Mutations at the interface of a nanobody with a Paracoccus DUF3253 protein

The site on this DUF3253 domain-containing protein from Paracoccus poses a mixed chemical problem. Its largely helical surface sets glycine, alanine and leucine among aspartates and arginines, so a binder must cover nonpolar ground while accommodating charges of both signs. The binder is a 118-residue nanobody, and all structures and effects on binding are computed predictions, not measurements.

Target sequence: MPALLEDPARCRHAQPSRHLRALRRGPGVNDDDLRGAILARVAGLRAGTSLCPSQVARDLAEDWRPLMTPLRRVALEMAGQGRIAVTQKGRPAGPDPRGPIRLGRV

Starting nanobody: QVQLQESGGGLVQPGGSLRLSCIASGRTSSLNIMGWFRQVPGKERTFVSGISLKRDFIYYVNSVKGRFTISRDRAKNTVYLQMNSLKPEDTAVYYCAAIDISTGETYWGQGTQVTVSS

The two are predicted to dock like this:
Amino acid sequence: MPALLEDPARCRHAQPSRHLRALRRGPGVNDDDLRGAILARVAGLRAGTSLCPSQVARDLAEDWRPLMTPLRRVALEMAGQGRIAVTQKGRPAGPDPRGPIRLGRV
Amino acid sequence: QVQLQESGGGLVQPGGSLRLSCIASGRTSSLNIMGWFRQVPGKERTFVSGISLKRDFIYYVNSVKGRFTISRDRAKNTVYLQMNSLKPEDTAVYYCAAIDISTGETYWGQGTQVTVSS
Repeated sequence: MPALLEDPARCRHAQPSRHLRALRRGPGVNDDDLRGAILARVAGLRAGTSLCPSQVARDLAEDWRPLMTPLRRVALEMAGQGRIAVTQKGRPAGPDPRGPIRLGRV
Repeated sequence: QVQLQESGGGLVQPGGSLRLSCIASGRTSSLNIMGWFRQVPGKERTFVSGISLKRDFIYYVNSVKGRFTISRDRAKNTVYLQMNSLKPEDTAVYYCAAIDISTGETYWGQGTQVTVSS
């Protein structure tokens, strides 16, 4: 069995408080909302730093996990257009990466 | 192009409130998002909250949810950040930002100091 190491690109986040009423999602989240959220988070980063896509999803909704798949798709599209950087384990991701990704600025 | 003017920072005790304002001028029709970042000396600017100008979709980081409220006045091209229940860790320079999603360009204001101290 290969040693299962914690993936350094994998993100860990505290769960939302169970005491608070979960914020309801507003009208459906579309691709432009996802692009905006990605750009907002990336805009403050220094070159060479990165953040987890789940951090962007949490900015958008209390029930954020369903956003992870479309967010990943949009992030990869934006990376292909040269608008953001997408990395894995500190290296530029390929066009169709498997496993966790990180978002950065170009 | 786009100019951003912030106001409303200051010194406040823990538990207090402040309201930041940001007026956008210039070529504002291409902007998609306005929002707030904050920066502690020696650290990166970190995202706080944003609002989609076309959809009024609102974004918050976890650390400010329930305490900060972003809003806007379309007629005045102004975005507000109401900051309640302020904590010492909210102390930072707060920057207004505006983002053109199609180009990825970000415009920044000059910053306004918020200090939360006893």

Numbering is sequential along each chain and follows no antibody scheme. Each step mutates the working design, the best nanobody so far, and is compared with it. Only improvements are carried forward.

Step 1. I101S replaces a CDR3 isoleucine that lies against target Arg35, Gly36 and Leu39. With this mutation, predicted binding stays about flat. Serine keeps the backbone hydrogen bond to target Arg83 but loses the packing, which therefore seems dispensable here.

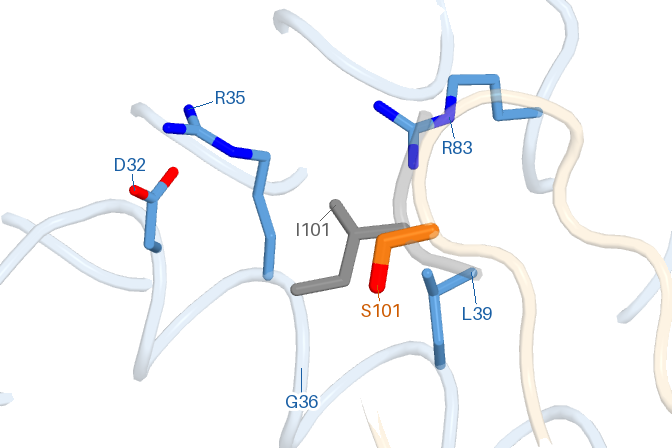
I101S beside target Arg35, Gly36, Leu39 and Arg83, with the old side chain gray, the new one orange and target residues blue. The close-ups each come from a single predicted structure, whose polar contacts are dashed; the text follows the consensus of the predictions, so the two can differ.

Step 2. F57Q+I99L changes a CDR2 phenylalanine touching target Val29, Asp33 and Leu60, and a CDR3 isoleucine touching target Leu39 and Ala40. This binder is predicted to bind about as strongly as the working design. The Val29 and Ala40 contacts of these residues disappear, perhaps offset by binder Tyr59 reaching target Asp59.

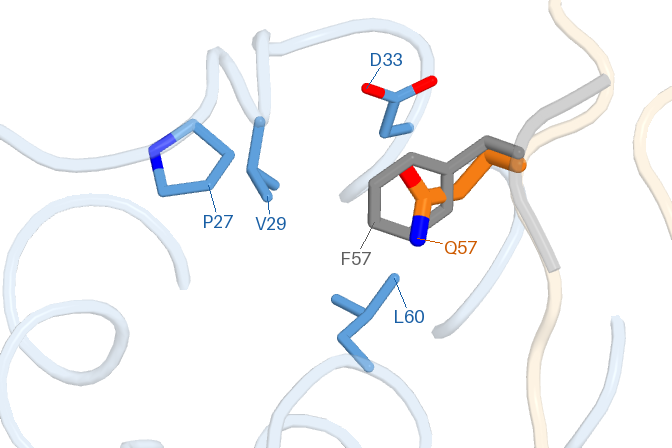
F57Q beside target Val29, Asp33 and Leu60.

Step 3. R55F replaces a CDR2 arginine that forms a salt bridge with target Asp33, touches target Asn30 and hydrogen-bonds to the target backbone at Gly28. In this variant, the modelled interaction is greatly weakened. No reliable binding arrangement emerges, plausibly because phenylalanine offers neither a charge nor a side-chain hydrogen bond donor.

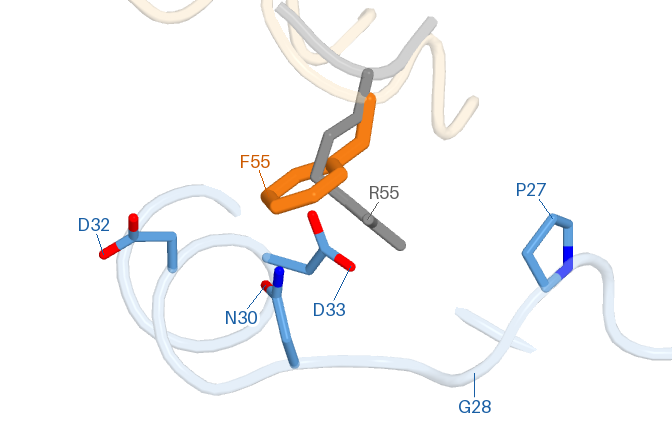
R55F laid onto the earlier design's pose, near target Gly28, Asn30 and Asp33.

Step 4. S102E puts an acid in place of a CDR3 serine that only grazes target Arg83. The variant's predicted affinity stays roughly level. Glutamate also just brushes the arginine, apparently too loosely to exploit its opposite charge. Elsewhere, binder Lys65 loses its salt bridge with target Glu62.

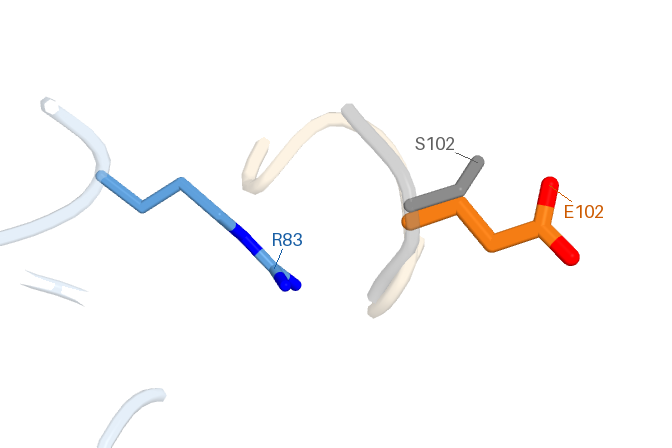
S102E beside target Arg83.

Step 5. R55S+Y59S removes the arginine paired with target Asp33 and a CDR2 tyrosine that hydrogen-bonds to that residue's backbone and covers target Ala37 and Leu60. If the binder takes on both, its engagement is expected to be impaired. Binder Ser55 hydrogen-bonds to target Asp33, and binder Ser59 touches target Asp59 and Leu60. The missing charge, the missing ring or both may be responsible.

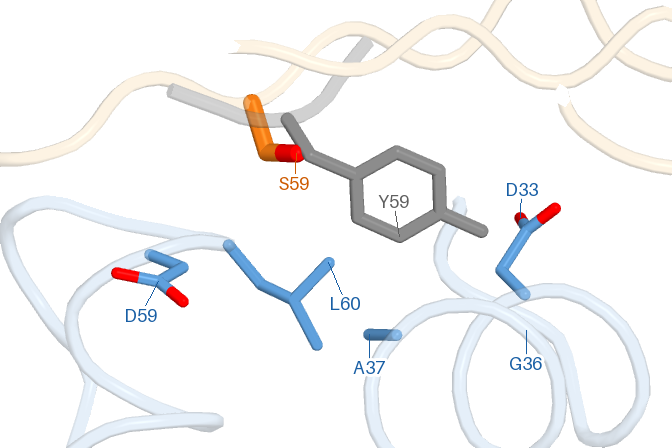
Y59S beside target Asp33, Ala37, Asp59 and Leu60.

Step 6. F57P+I99H changes the phenylalanine on target Val29, Asp33 and Leu60 and the isoleucine on target Leu39 and Ala40. With both applied, predicted binding falls sharply. The nanobody cannot be placed with confidence. Proline may distort CDR2, and histidine may be too polar for its surroundings, but the effects are not separated.

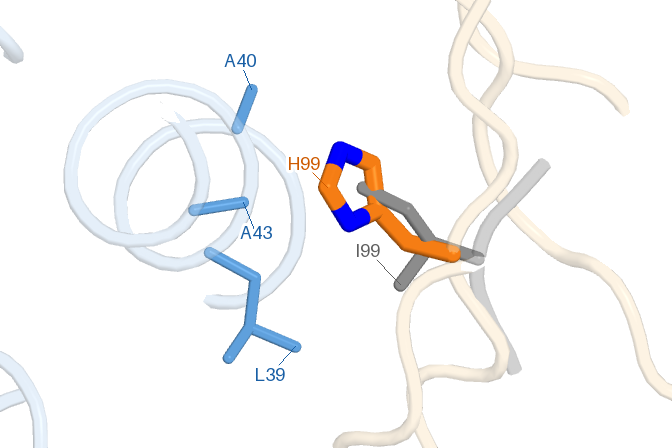
I99H beside target Leu39, Ala40 and Ala43.

Step 7. S52M replaces a CDR2 serine that has no consistent target contact. This binder is predicted to bind more strongly and becomes the working design. Methionine reaches target Asp33 and Gly36, and its flexible chain probably fills space left open over the glycine. Binder Tyr59 gains contact with target Asp59, while binder Phe37 and Arg55 lose some packing.

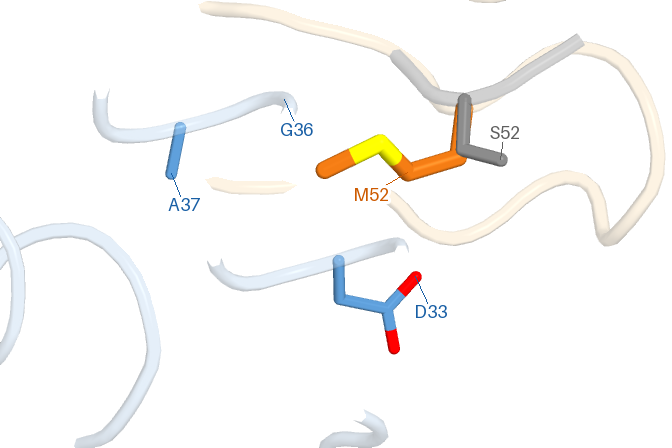
S52M beside target Asp33, Gly36 and Ala37.

Step 8. R55K+I101W changes the arginine bonded to target Gly28 and Asp33 and the isoleucine on target Gly36 and Leu39. In this variant, the computed interaction is much weaker. Lysine keeps both polar links, while tryptophan meets target Asp32, Arg35 and Leu39 and loses the backbone bond to target Arg83. The nanobody shifts, taking its Phe37 and Phe47 off target Ala40. The bulky ring may cause this, though lysine could contribute.

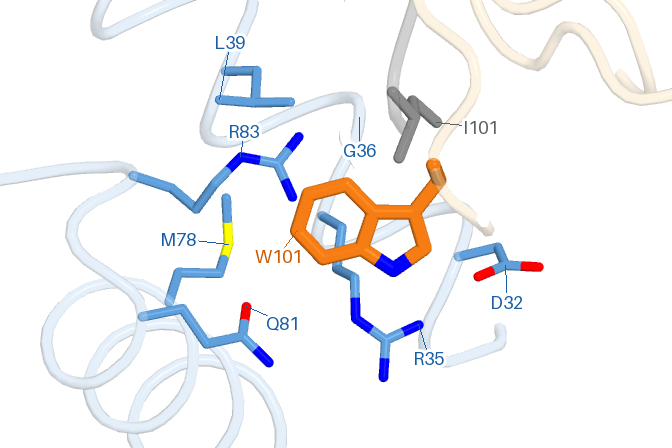
I101W beside target Asp32, Arg35, Leu39 and Arg83.

Step 9. I33V trims a CDR1 isoleucine resting on target Gly36. The variant's predicted affinity rises above that of the working design, and the mutation is kept. Valine still touches the glycine, and binder Ile101 gains contact with target Arg35. The smaller side chain may let neighbouring loops settle better, although the contacts explain little.

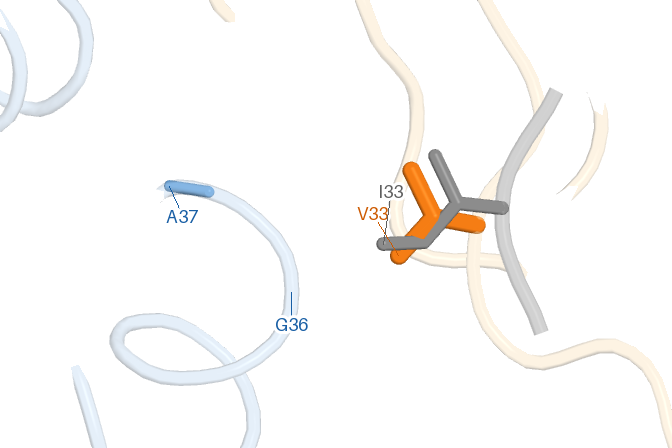
I33V beside target Gly36 and Ala37.

Step 10. S102R+G104A changes two CDR3 residues, a serine now making a backbone hydrogen bond with target Arg83 and a glycine that scarcely reaches target Leu39 and Arg83. With this pair, engagement is predicted to be enhanced, and both are carried forward. Arginine keeps the backbone bond, and alanine sits against both target residues, possibly filling a small gap. Binder Thr103 adds a backbone bond to target Arg83, and binder Met52 reaches target Ala37. Neither mutation can be credited alone.

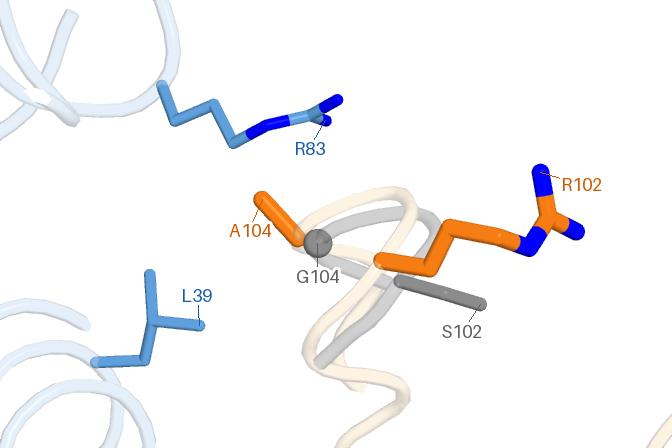
S102R+G104A beside target Leu39 and Arg83.

Step 11. I101W+A104W enlarges the isoleucine on target Asp32, Arg35, Gly36 and Leu39 and the alanine on target Leu39 and Arg83. If both are applied, predicted binding drops steeply. Binder Trp104 additionally reaches target Met78, but binder Trp101 leaves target Gly36 and Leu39, and binder Glu44 loses target Leu45 and Thr49. Two large rings probably disturb how the whole nanobody sits.

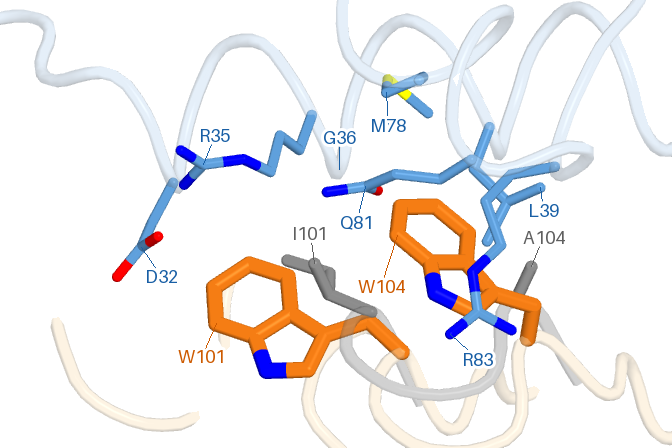
I101W+A104W beside target Arg35, Leu39, Met78 and Arg83.

Step 12. I99Q puts an amide in place of the isoleucine covering target Leu39 and Ala40. This binder is predicted to bind far more weakly than the working design. Glutamine hydrogen-bonds to the backbone of target Leu39 but leaves target Ala40, and binder Val33, Met52 and Ile101 all lose helix contacts. New hydrogen bonds apparently cannot replace the nonpolar fit.

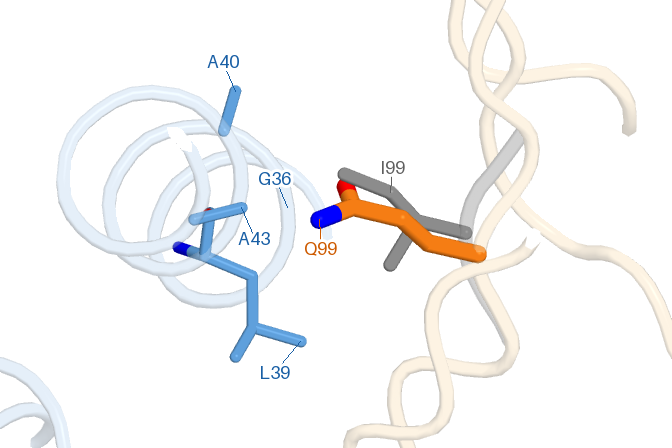
I99Q beside target Gly36, Leu39 and Ala40.

Step 13. M52L+I99L changes the methionine on target Asp33 and Ala37 and the isoleucine on target Leu39 and Ala40. In this variant, the modelled interaction is greatly weakened. Binder Leu52 trades target Ala37 for Gly36, while binder Leu99 keeps the same partners. Binder Thr103 loses its bond to target Arg83, and binder Ala104 leaves target Leu39. Since I99L is tolerated in step 2, branching at position 52 is a plausible cause, though the background differs.

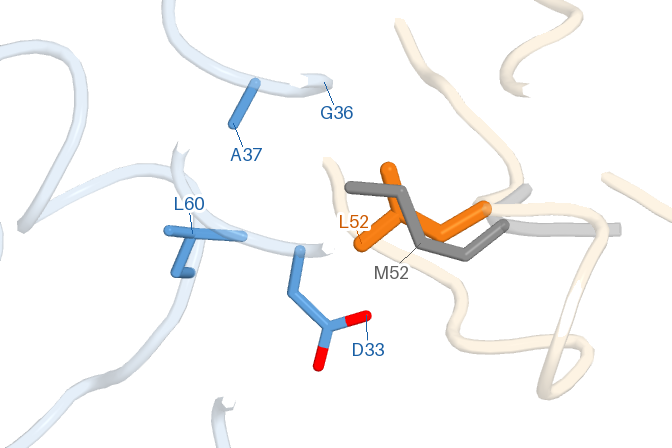
M52L beside target Asp33, Gly36 and Ala37.

Step 14. R55E+F57N changes the arginine linked to target Gly28 and Asp33 and the phenylalanine on target Leu60. The variant's expected affinity sinks far below that of the working design. The prediction finds no dependable complex. Repulsion between glutamate and target Asp33 is a likely factor, and losing the ring may add to it.

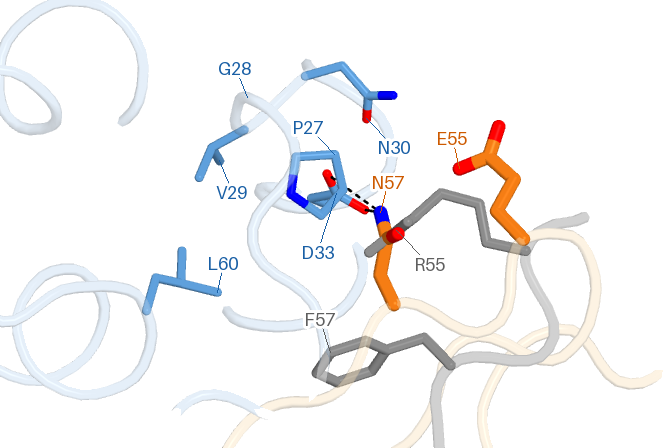
R55E+F57N beside target Gly28, Asp33 and Leu60.

Step 15. R55Q+A104M changes the same salt-bridging arginine and the alanine against target Leu39 and Arg83. If the binder takes on both, predicted engagement is severely impaired. Its placement is again uncertain. Glutamine cannot form the salt bridge and methionine may crowd CDR3, so either could be at fault.

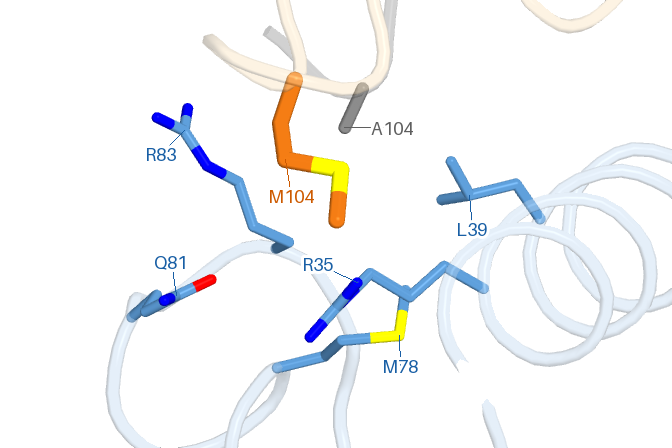
A104M beside target Leu39, Met78 and Arg83.

Step 16. R102S+T106V reverts the arginine that makes a backbone bond with target Arg83 and replaces a CDR3 threonine on target Ala43. With these mutations, computed binding stays essentially flat, so neither is kept. Both contacts persist, and binder Lys65 gains a hydrogen bond to the backbone of target Arg58. Together with step 4, this suggests that the side chain at binder position 102 matters little.

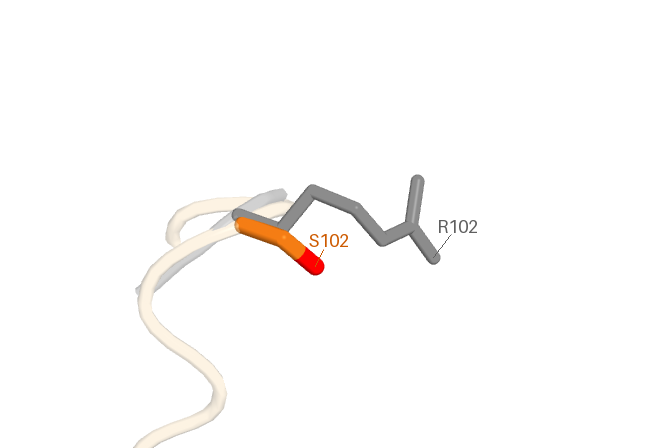
R102S, with no target residue near enough to be drawn.

Step 17. I101W alone replaces the isoleucine on target Asp32, Arg35, Gly36 and Leu39. This binder is predicted to bind more weakly than the working design. Tryptophan keeps those partners and adds a backbone bond to target Arg83, but binder Thr103 loses its own, and binder Glu44 parts from target Leu45 and Thr49. The ring seems to fit locally at the expense of contacts elsewhere.

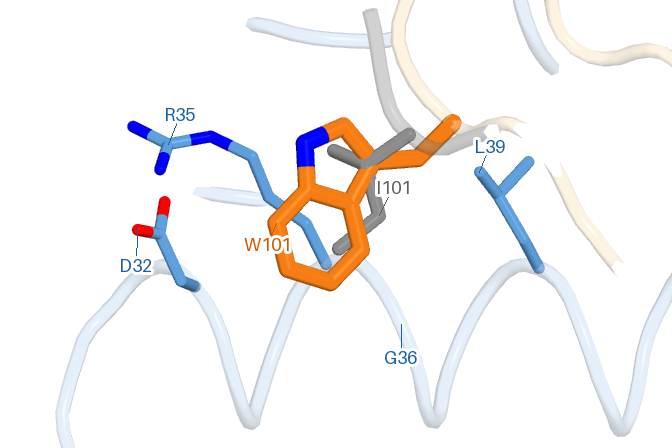
I101W beside target Asp32, Arg35, Gly36 and Leu39.

Step 18. A104Y replaces the alanine touching target Leu39 and Arg83. In this variant, the predicted interaction is weakened. Tyrosine adds contact with target Met78 and a hydrogen bond to target Gln81, yet binder Arg102 and Thr103 both lose their backbone bonds to target Arg83. Its bulk probably pushes the loop out of position.

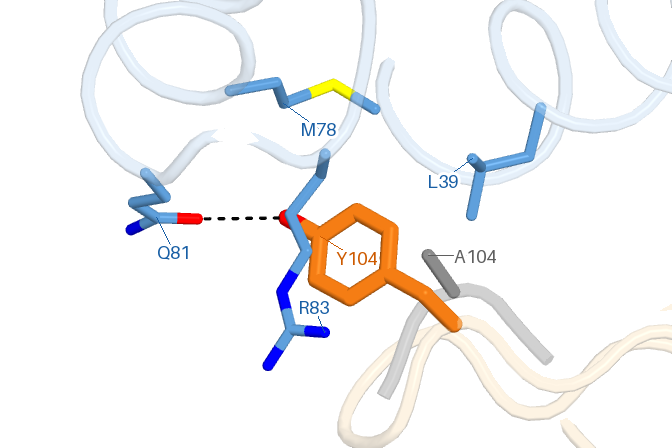
A104Y beside target Leu39, Met78, Gln81 and Arg83.

Step 19. I58P+D100N changes a CDR2 isoleucine and a CDR3 aspartate, neither in stable contact with the target. The variant's predicted affinity rises, and it becomes the working design. Proline still makes no lasting contact, and asparagine only skims target Leu39. Binder Lys65 gains a bond to the backbone of target Arg58, while binder Glu44, Phe57 and Ile101 lose contacts. These changes do not explain the gain, which may reflect loop shape or the removed charge.

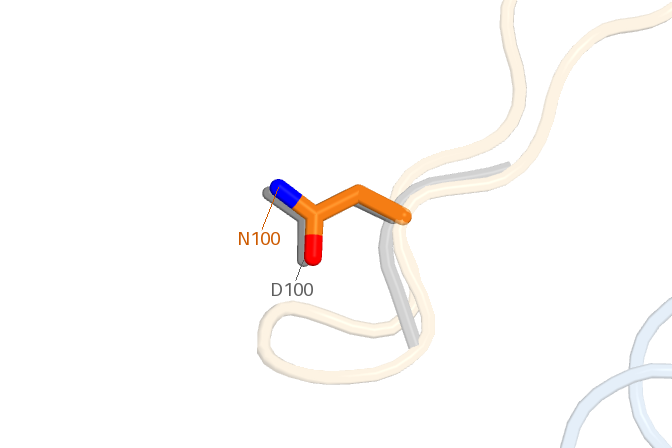
D100N, with no target residue near enough to be drawn.

The best design overall comes from step 19 and carries I33V+S52M+I58P+D100N+S102R+G104A. It is predicted to bind far better than the starting nanobody, and its interface is modelled with confidence.

Final nanobody: QVQLQESGGGLVQPGGSLRLSCIASGRTSSLNVMGWFRQVPGKERTFVSGIMLKRDFPYYVNSVKGRFTISRDRAKNTVYLQMNSLKPEDTAVYYCAAINIRTAETYWGQGTQVTVSS

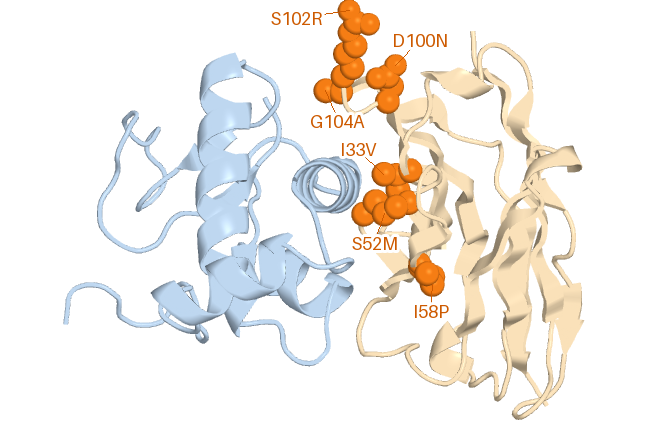
The final complex, with the target pale blue, the binder pale orange and side chains that differ from the start as orange spheres.

The predictions favor a close nonpolar fit along the target helix from Gly36 to Ala43, with polar anchors beside it. On the binder, this means a small valine at 33, a flexible methionine at 52 and an aliphatic residue at 99. Binder Arg55 supplies a positive charge for target Asp33, and every variant replacing it fares worse, although only R55F is tested alone. Binder Tyr59 covers target Ala37, Asp59 and Leu60. The binder's framework residues Phe37, Glu44, Phe47, Lys65 and Trp108 extend the interface, but their preferences are untested.

In CDR3, the predictions favor compact residues such as Ile101 and Ala104 and preserved backbone bonding to target Arg83, while binder position 102 tolerates varied side chains. They disfavor polar residues at binder position 99 and large aromatic rings at 101 or 104, even when these add local contacts.